User: My target is a bacterial YprB ribonuclease H-like domain-containing protein: MEKSKNILVLDVETQKSFKEIGKSKAMSLSKLKVSVVCTYDYLPGEYASYEEKDMVKFEQRLQTADLLVGFNIRRFDMAVLQPYLFKTVDQLPVLDLLDDIEKARGHRASLDSVARATVKEGKSGDGVEALVLFKEGRMEELKKYCLDDVRLTKNVYEYGCREGKVYFTSTWDFKTYEIPVNWKQATSEFLQRKSALKTDFPTSLF

My starting nanobody is: QVQLQESGGGLVQAGGSLRLSCAASGNILSTNPAGWYRQAPGKEREFVAAISLASNTVYADSVKGRFTISRDNAKNTVYLQMNSLKPEDTAVYYCASDNGTYWGQGTQVTVSS

Here is the predicted structure of the unmutated complex.
Amino acid sequence: MEKSKNILVLDVETQKSFKEIGKSKAMSLSKLKVSVVCTYDYLPGEYASYEEKDMVKFEQRLQTADLLVGFNIRRFDMAVLQPYLFKTVDQLPVLDLLDDIEKARGHRASLDSVARATVKEGKSGDGVEALVLFKEGRMEELKKYCLDDVRLTKNVYEYGCREGKVYFTSTWDFKTYEIPVNWKQATSEFLQRKSALKTDFPTSLF
Amino acid sequence: QVQLQESGGGLVQAGGSLRLSCAASGNILSTNPAGWYRQAPGKEREFVAAISLASNTVYADSVKGRFTISRDNAKNTVYLQMNSLKPEDTAVYYCASDNGTYWGQGTQVTVSS
């Protein structure tokens, strides 16, 4: 990115698994609870992490962003966040990187598989699951895990903006597929429409 | 048809305390953010406090440290505990939910000097 833009890349880790909250789709995601939210903020060019206690501060930044970028965030992360937010997630300007892959392939892909095929990077660390890290109180390791996902997401997003495509290696046939994406144009459109729809719920009636 | 109903207002001496309650028909207060607003005679309605579903809270600077918002999801109720009351806290207090889509009729709080 040649100039700082008001774009926030984000990822959410949870306190609970789907197994722990039951089987109903209608209720399950909002009950997972946030363990940590991690971001890359293009305006200052900085990573950040927010714990459950920091969600008011996080929402202040979230509501002022012109574009939110993430991997599977439209369905998952937004639903997990909603109980912590004063404004509905329905109006947030989201570019979900998984949407184009799902549309092209008819099935979902992991961030790790897309990142390995696209930018030749994968998750770092020793493979300990984020839920285990949270339950053992290993919060610094959990933040590192979450920041790593944000870094991979950022790198895939930038590649797709630059090259007009990303890649995915299927575990069923072991072939690598090229997925055309239009994230550069989508980004421009979000940035040009940014201010028309925003309100600040906690202070909107002052 | 959602209705919000405030209660617990009244007359209190400066330095005193009151606890306001907001009850809802249906589950609006247990499924949405909620807040308290107030309006003194001749003034615009102003924000007092808000609480998210996850119980994160925000307060106006004029009430920080004196007022506490809380919720009881089992009772579908939101509360405002008001301590160290001042005459300038005199107003009609309104409960609101869902980003101001639903409002109660208000309850009068009068703080005498």
């Amino acid at each position: 990115m040649e100039k700082s833009k008001n774009i926030l890349v984000l990822d959410v880790e949870t306190q609970k698994s789907f197994k722990e909250i039951g089987k109903s789709k209608a209720m399950s995601l909002s009950k997972l609870k946030v363990s940590v939210v991690c971001t890359y903020d293009y305006l200052p060019g900085e990573y950040a992490s927010y714990e459950e206690k920091d969600m008011v501060k996080f929402e202040q930044r979230l509501q002022t962003a012109d574009l939110l970028v993430g991997f599977n965030i439209r369905r998952f992360d937004m639903a997990v966040l909603q109980p912590y937010l004063f404004k509905t997630v329905d109006q947030l300007p989201v570019l979900d990187l998984l949407d184009d892959i799902e549309k092209a392939r008819g099935h979902r892909a992991s961030l790790d598989s897309v990142a390995r095929a696209t930018v030749k990077e994968g998750k770092s660390g020793d493979g300990v699951e984020a839920l285990v890290l949270f339950k053992e109180g290993r919060m610094e390791e959990l933040k590192k895990y979450c920041l790593d996902d944000v870094r991979l997401t950022k790198n895939v997003y930038e590649y797709g903006c630059r090259e007009g495509k990303v890649y995915f290696t299927s575990t069923w046939d072991f072939k690598t597929y090229e997925i055309p994406v239009n994230w550069k144009q989508a980004t421009s459109e979000f940035l040009q429409r940014k201010s028309a729809l925003k309100t600040d719920f906690p202070t909107s009636l002052f | 048809q959602v209705q919000l109903q405030e209660s617990g207002g009244g007359l209190v001496q400066a330095g005193g305390s009151l606890r306001l309650s907001c009850a809802a028909s249906g589950n609006i207060l247990s499924t949405n953010p909620a807040g308290w607003y107030r309006q003194a005679p001749g003034k615009e309605r102003e924000f007092v406090a808000a609480i998210s579903l996850a119980s994160n809270t925000v307060y106006a600077d004029s009430v920080k440290g004196r007022f506490t918002i809380s919720r009881d999801n089992a009772k579908n109720t939101v509360y405002l505990q008001m301590n160290s009351l001042k005459p300038e806290d005199t107003a009609v207090y309104y409960c609101a939910s869902d980003n101001g889509t639903y409002w109660g009729q208000g309850t009068q709080v009068t703080v005498s000097s």

How does it sit?

Model: Mainly on its CDR2 loop. Numbering each chain sequentially, binder Leu53, Ala54 and Asn56 hydrogen-bond to the backbone of target Pro83 and Tyr84. Binder Pro33, Ala50, Ser52 and Val58 surround target Phe86. Every structure and outcome here is computed, not measured.

User: For round one, I claim Ala54 to Tyr, Asn56 to Lys and Asn99 to Ser together beat the start. Agree?

Model: Disagree; predicted binding is far worse. Ala54 and Asn56 hold the target's backbone, while CDR3's Asn99 only grazes target Thr199. The variant has no reliable placement, so the cause is unclear. The start remains the incumbent, the best design so far.

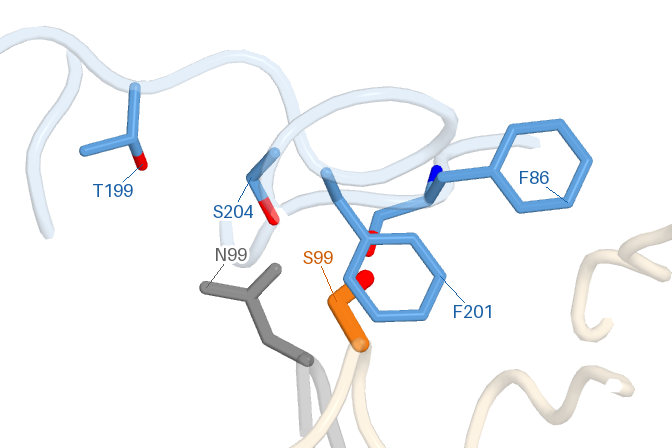
Asn99 to Ser overlaid on the starting pose near target Phe86 and Thr199, with the old side chain gray, the new orange and target residues blue. In every panel, a dashed line is a polar contact in that particular model; only those that persist from model to model count as bonds in the text.

User: I can only afford improvements. Does Ile51 to Phe with Leu53 to Phe qualify?

Model: No; predicted binding drops steeply. In the incumbent, Ile51 brushes target Phe86 and Leu53 rests on target Pro83. Two rings may distort CDR2, though no dependable pose emerges to show it.

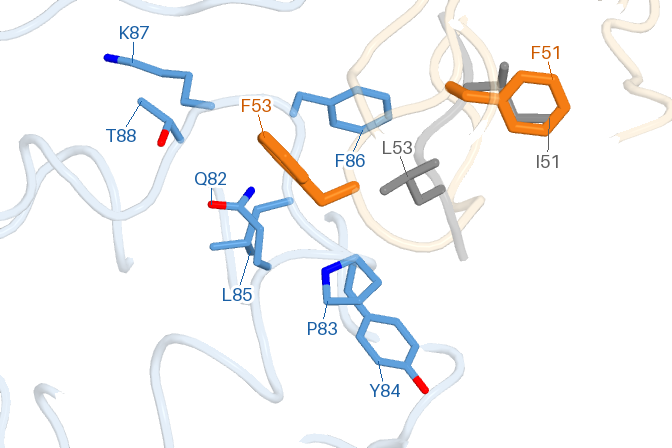
Ile51 to Phe and Leu53 to Phe overlaid on the incumbent's pose, beside target Pro83 and Phe86.

User: Do Ile51 to Val, Ser52 to Arg and Leu53 to Gln affect binding?

Model: They seem to: modelled binding weakens greatly, with no settled pose. Little Ser52 lies against target Tyr84 and Phe86, where arginine may not fit, but its neighbors change too.

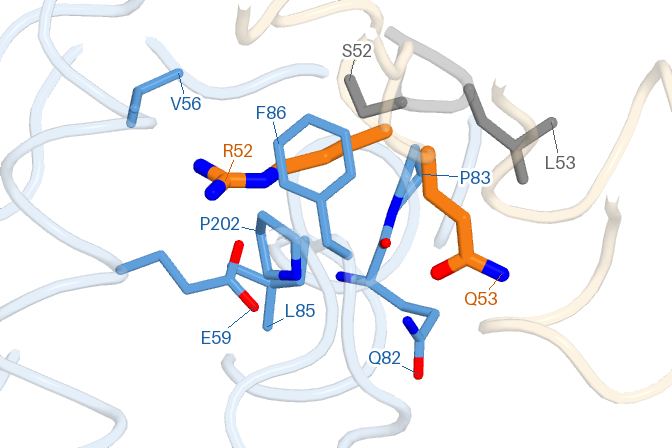
Ser52 to Arg and Leu53 to Gln overlaid on the incumbent's pose, near target Pro83 and Phe86.

User: After Asp98 to Leu, does binding go down?

Model: No, it is predicted to rise. Asp98, in CDR3, has no lasting contact, whereas leucine reaches target Leu205, suggesting a useful hydrophobic patch. This becomes the incumbent.

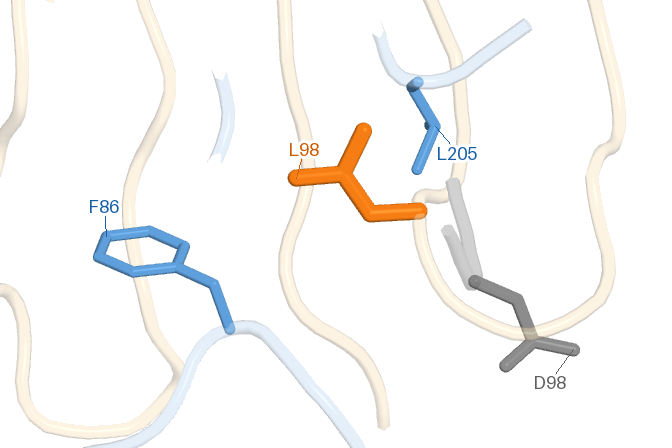
Asp98 to Leu, with target Phe86 and Leu205.

User: I say Ser52 to Asn with Leu98 to Asn beats the incumbent.

Model: I disagree; it is predicted to bind worse. Binder position 52 switches its hydrogen bond from target Pro83's backbone to Tyr84's, while binder Asn56 loses its bond there. Asn98 lets go of target Leu205. This round cannot separate those effects.

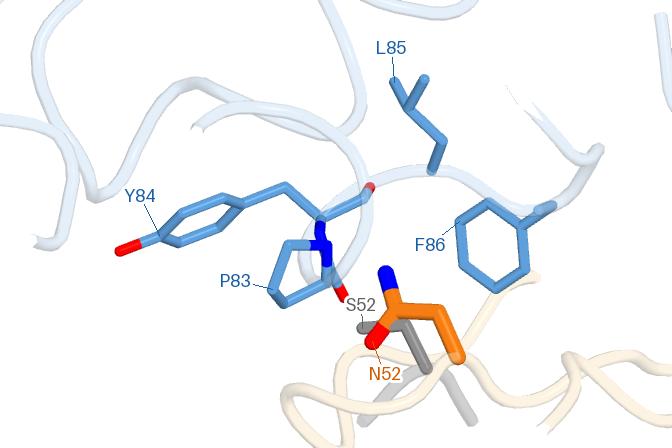
Ser52 to Asn, with target Pro83, Tyr84 and Phe86.

User: Is Leu53 to Tyr with Val58 to Ala worth my budget?

Model: It isn't; expected binding falls. Tyr53 keeps leucine's contacts with target Pro83, but Ala58 retains only target Phe86, losing Val56 and Pro202. That lost hydrophobic packing may outweigh the contacts gained elsewhere.

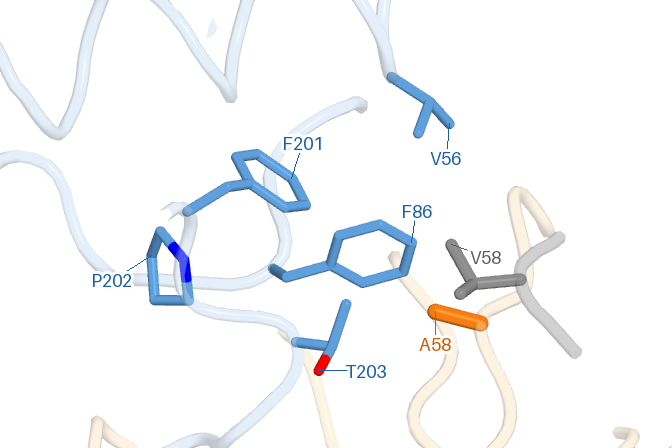
Val58 to Ala, with target Val56, Phe86 and Pro202.

User: Tell me whether Ile51 to Pro matters.

Model: Apparently so: predicted binding is far weaker, and the pose becomes uncertain. Since Ile51 hardly meets target Phe86, proline probably disrupts the strand leading into the binding loop.

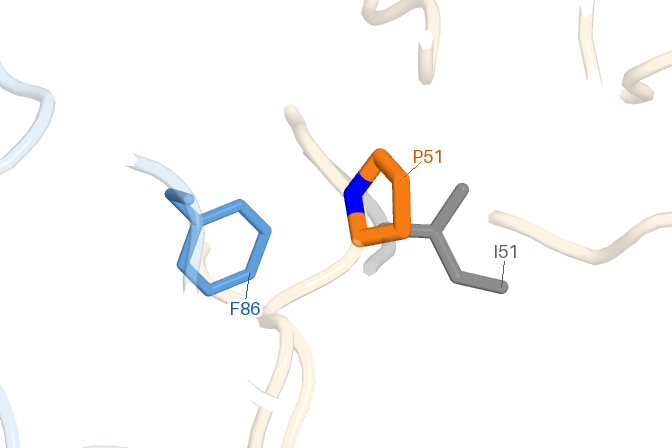
Ile51 to Pro overlaid on the incumbent's pose, near target Phe86.

User: Does binding fall after Ser52 to Trp and Asn99 to Gln?

Model: Yes, sharply in the prediction, with no trustworthy pose. Asn99 is peripheral, whereas Ser52 nestles against target Tyr84 and Phe86 and bonds to Pro83's backbone. I suspect tryptophan crowds that space.

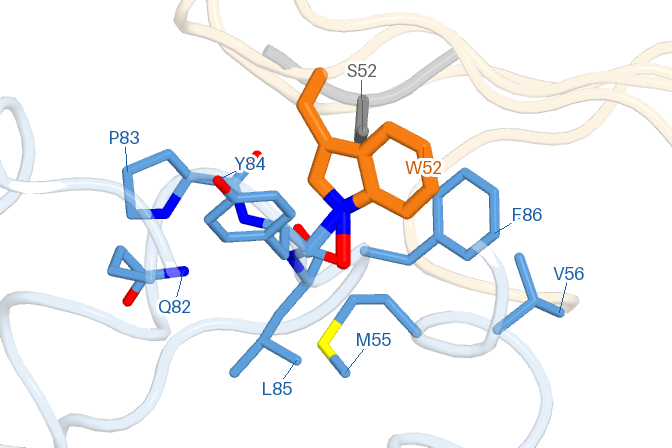
Ser52 to Trp, with target Pro83, Tyr84 and Phe86.

User: My claim is that Ala50 to Tyr with Ser52 to Phe binds better. Agree?

Model: Disagree; computed binding is much worse, without a convincing pose. Both small residues touch target Phe86, so rings could take up the room it needs.

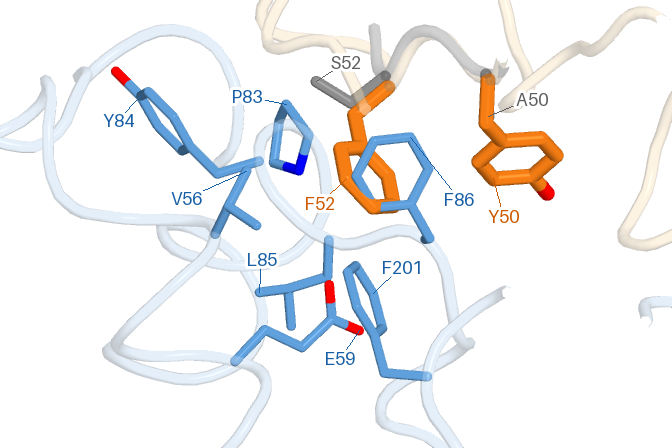
Ala50 to Tyr and Ser52 to Phe overlaid on the incumbent's pose, near target Pro83, Tyr84 and Phe86.

User: Does Asn56 to Leu with Asn99 to Val qualify as an improvement?

Model: No; predicted binding is about flat, so the incumbent stays. Leu56 gives up the bond to target Tyr84's backbone but adds target Met55 alongside Val56, perhaps an even trade. Position 99 remains marginal.

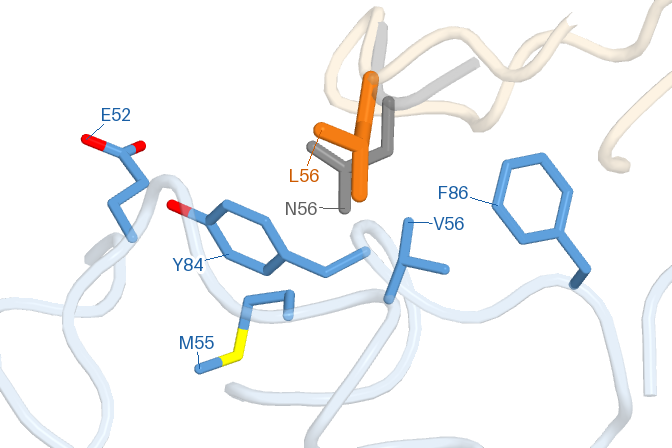
Asn56 to Leu, with target Met55, Val56 and Tyr84.

User: Do Ala54 to Arg, Val58 to Ile and Thr101 to Pro change anything?

Model: They seem to: predicted binding improves, making this the incumbent. Arg54 keeps alanine's contacts and extends to target Lys33 and the backbone of Ser30. Ile58 keeps valine's partners, CDR3's position 101 stays clear of the target, and binder Ser52 loses its hydrogen bond. Arginine's reach is a plausible cause, but it isn't isolated.

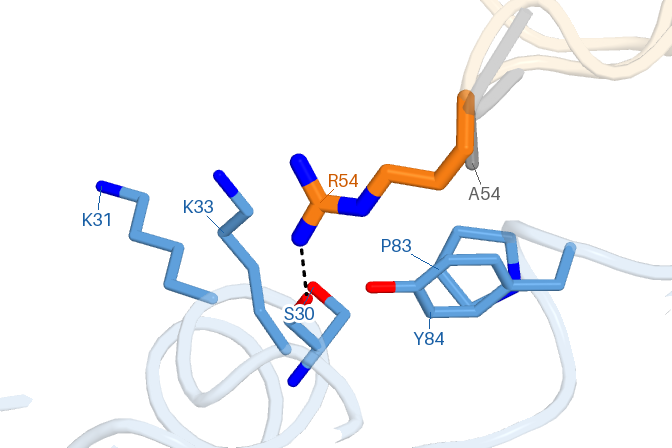
Ala54 to Arg, with target Ser30, Lys33, Pro83 and Tyr84.

User: With Leu98 to Asn alone, does binding drop?

Model: Yes, the predicted drop is large. Asn98 bonds to target Phe86's backbone and touches Phe206, but leucine's packing against Leu205 disappears. A polar side chain seems a poor substitute here.

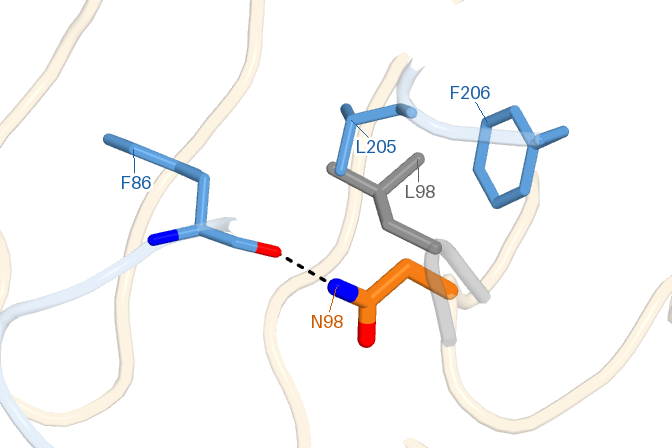
Leu98 to Asn, with target Phe86, Leu205 and Phe206.

User: I claim Ser52 to Asn with Asn56 to Ile beats the incumbent.

Model: Agreed; it is predicted to bind better and takes over. Asn52 adds a bond to target Tyr84's backbone. Asn56 only skims the incumbent's interface, whereas Ile56 lies against target Met55, Tyr84 and Phe86. Binder Arg54 also gains a bond to target Leu32's backbone. The two mutations may cooperate, one bonding and one packing.

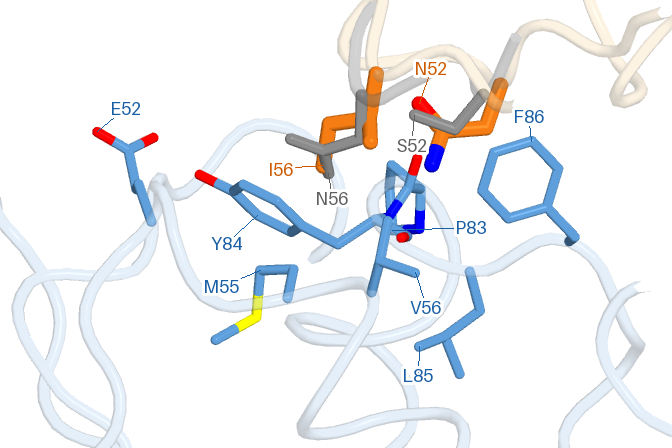
Ser52 to Asn and Asn56 to Ile, with target Met55, Tyr84 and Phe86.

User: Should I spend on Arg54 to Ala, Leu98 to Asp and Asn99 to Asp?

Model: No; expected binding plunges. Ala54 forfeits arginine's side-chain bonds to target Ser30, Lys31, Leu32 and Tyr84. Asp98 trades packing on target Phe206 for a bond to Thr88's backbone, and Asp99 loses its faint contacts. Several losses may add up.

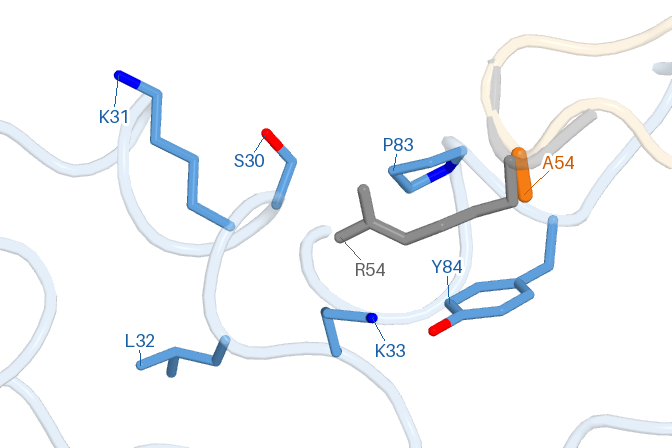
Arg54 to Ala, with target Ser30, Lys31, Leu32 and Tyr84.

User: Do Pro33 to His, Ala96 to Gly and Ser97 to Asn affect binding?

Model: They appear to: modelled binding is far weaker. CDR1's position 33 still touches target Phe86, as binder Leu98 now does, and CDR3's positions 96 and 97 make no stable contact either way. The contacts don't explain the drop.

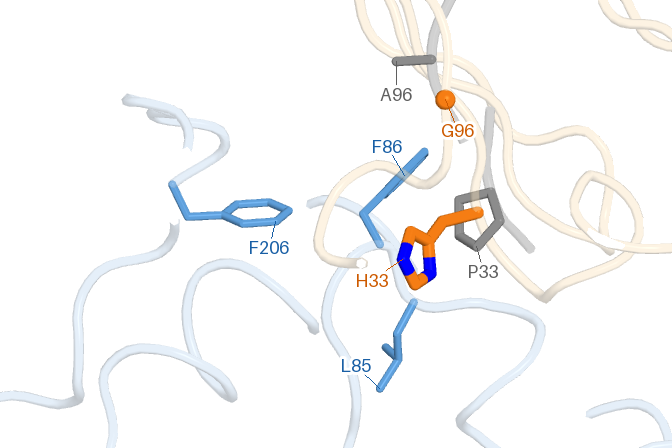
Pro33 to His and Ala96 to Gly, with target Phe86 and Phe206.

User: Which design comes out best?

Model: The round thirteen design: QVQLQESGGGLVQAGGSLRLSCAASGNILSTNPAGWYRQAPGKEREFVAAINLRSITIYADSVKGRFTISRDNAKNTVYLQMNSLKPEDTAVYYCASLNGPYWGQGTQVTVSS

It carries Asn52, Arg54, Ile56, Ile58, Leu98 and Pro101. Its interface is confidently modelled, and its predicted binding is far better than the start's.

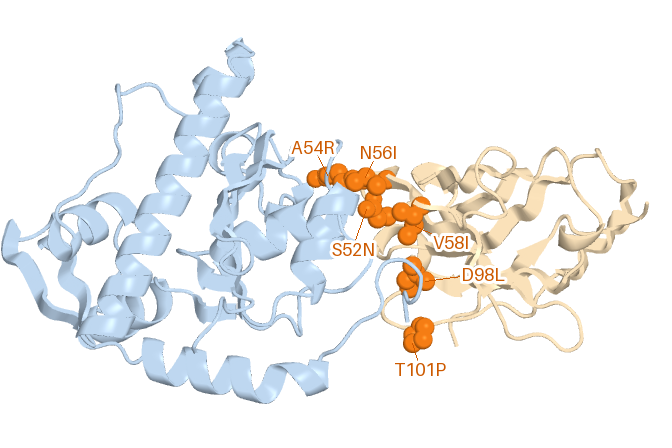
The final complex, with the target pale blue, the binder pale orange and changed side chains as orange spheres.

User: What does this target want?

Model: The predictions favor a CDR2 that hydrogen-bonds to the backbone of target Pro83 and Tyr84 while enclosing Phe86. On the binder, that means keeping Pro33, Ala50, Ile51 and Leu53, with compact, polar Asn52 paired with hydrophobic Ile56. They favor long Arg54, reaching the backbone of target Ser30 to Leu32, and a branched hydrophobic residue at binder 58 against target Val56 and Phe86. The clearest single gain is binder Leu98, facing target Leu205 and Phe206.

They disfavor proline at binder 51 and polar residues at 98. Bulk at 50 or 52 and shrinking 58 also look risky, though those mutations only appear alongside others.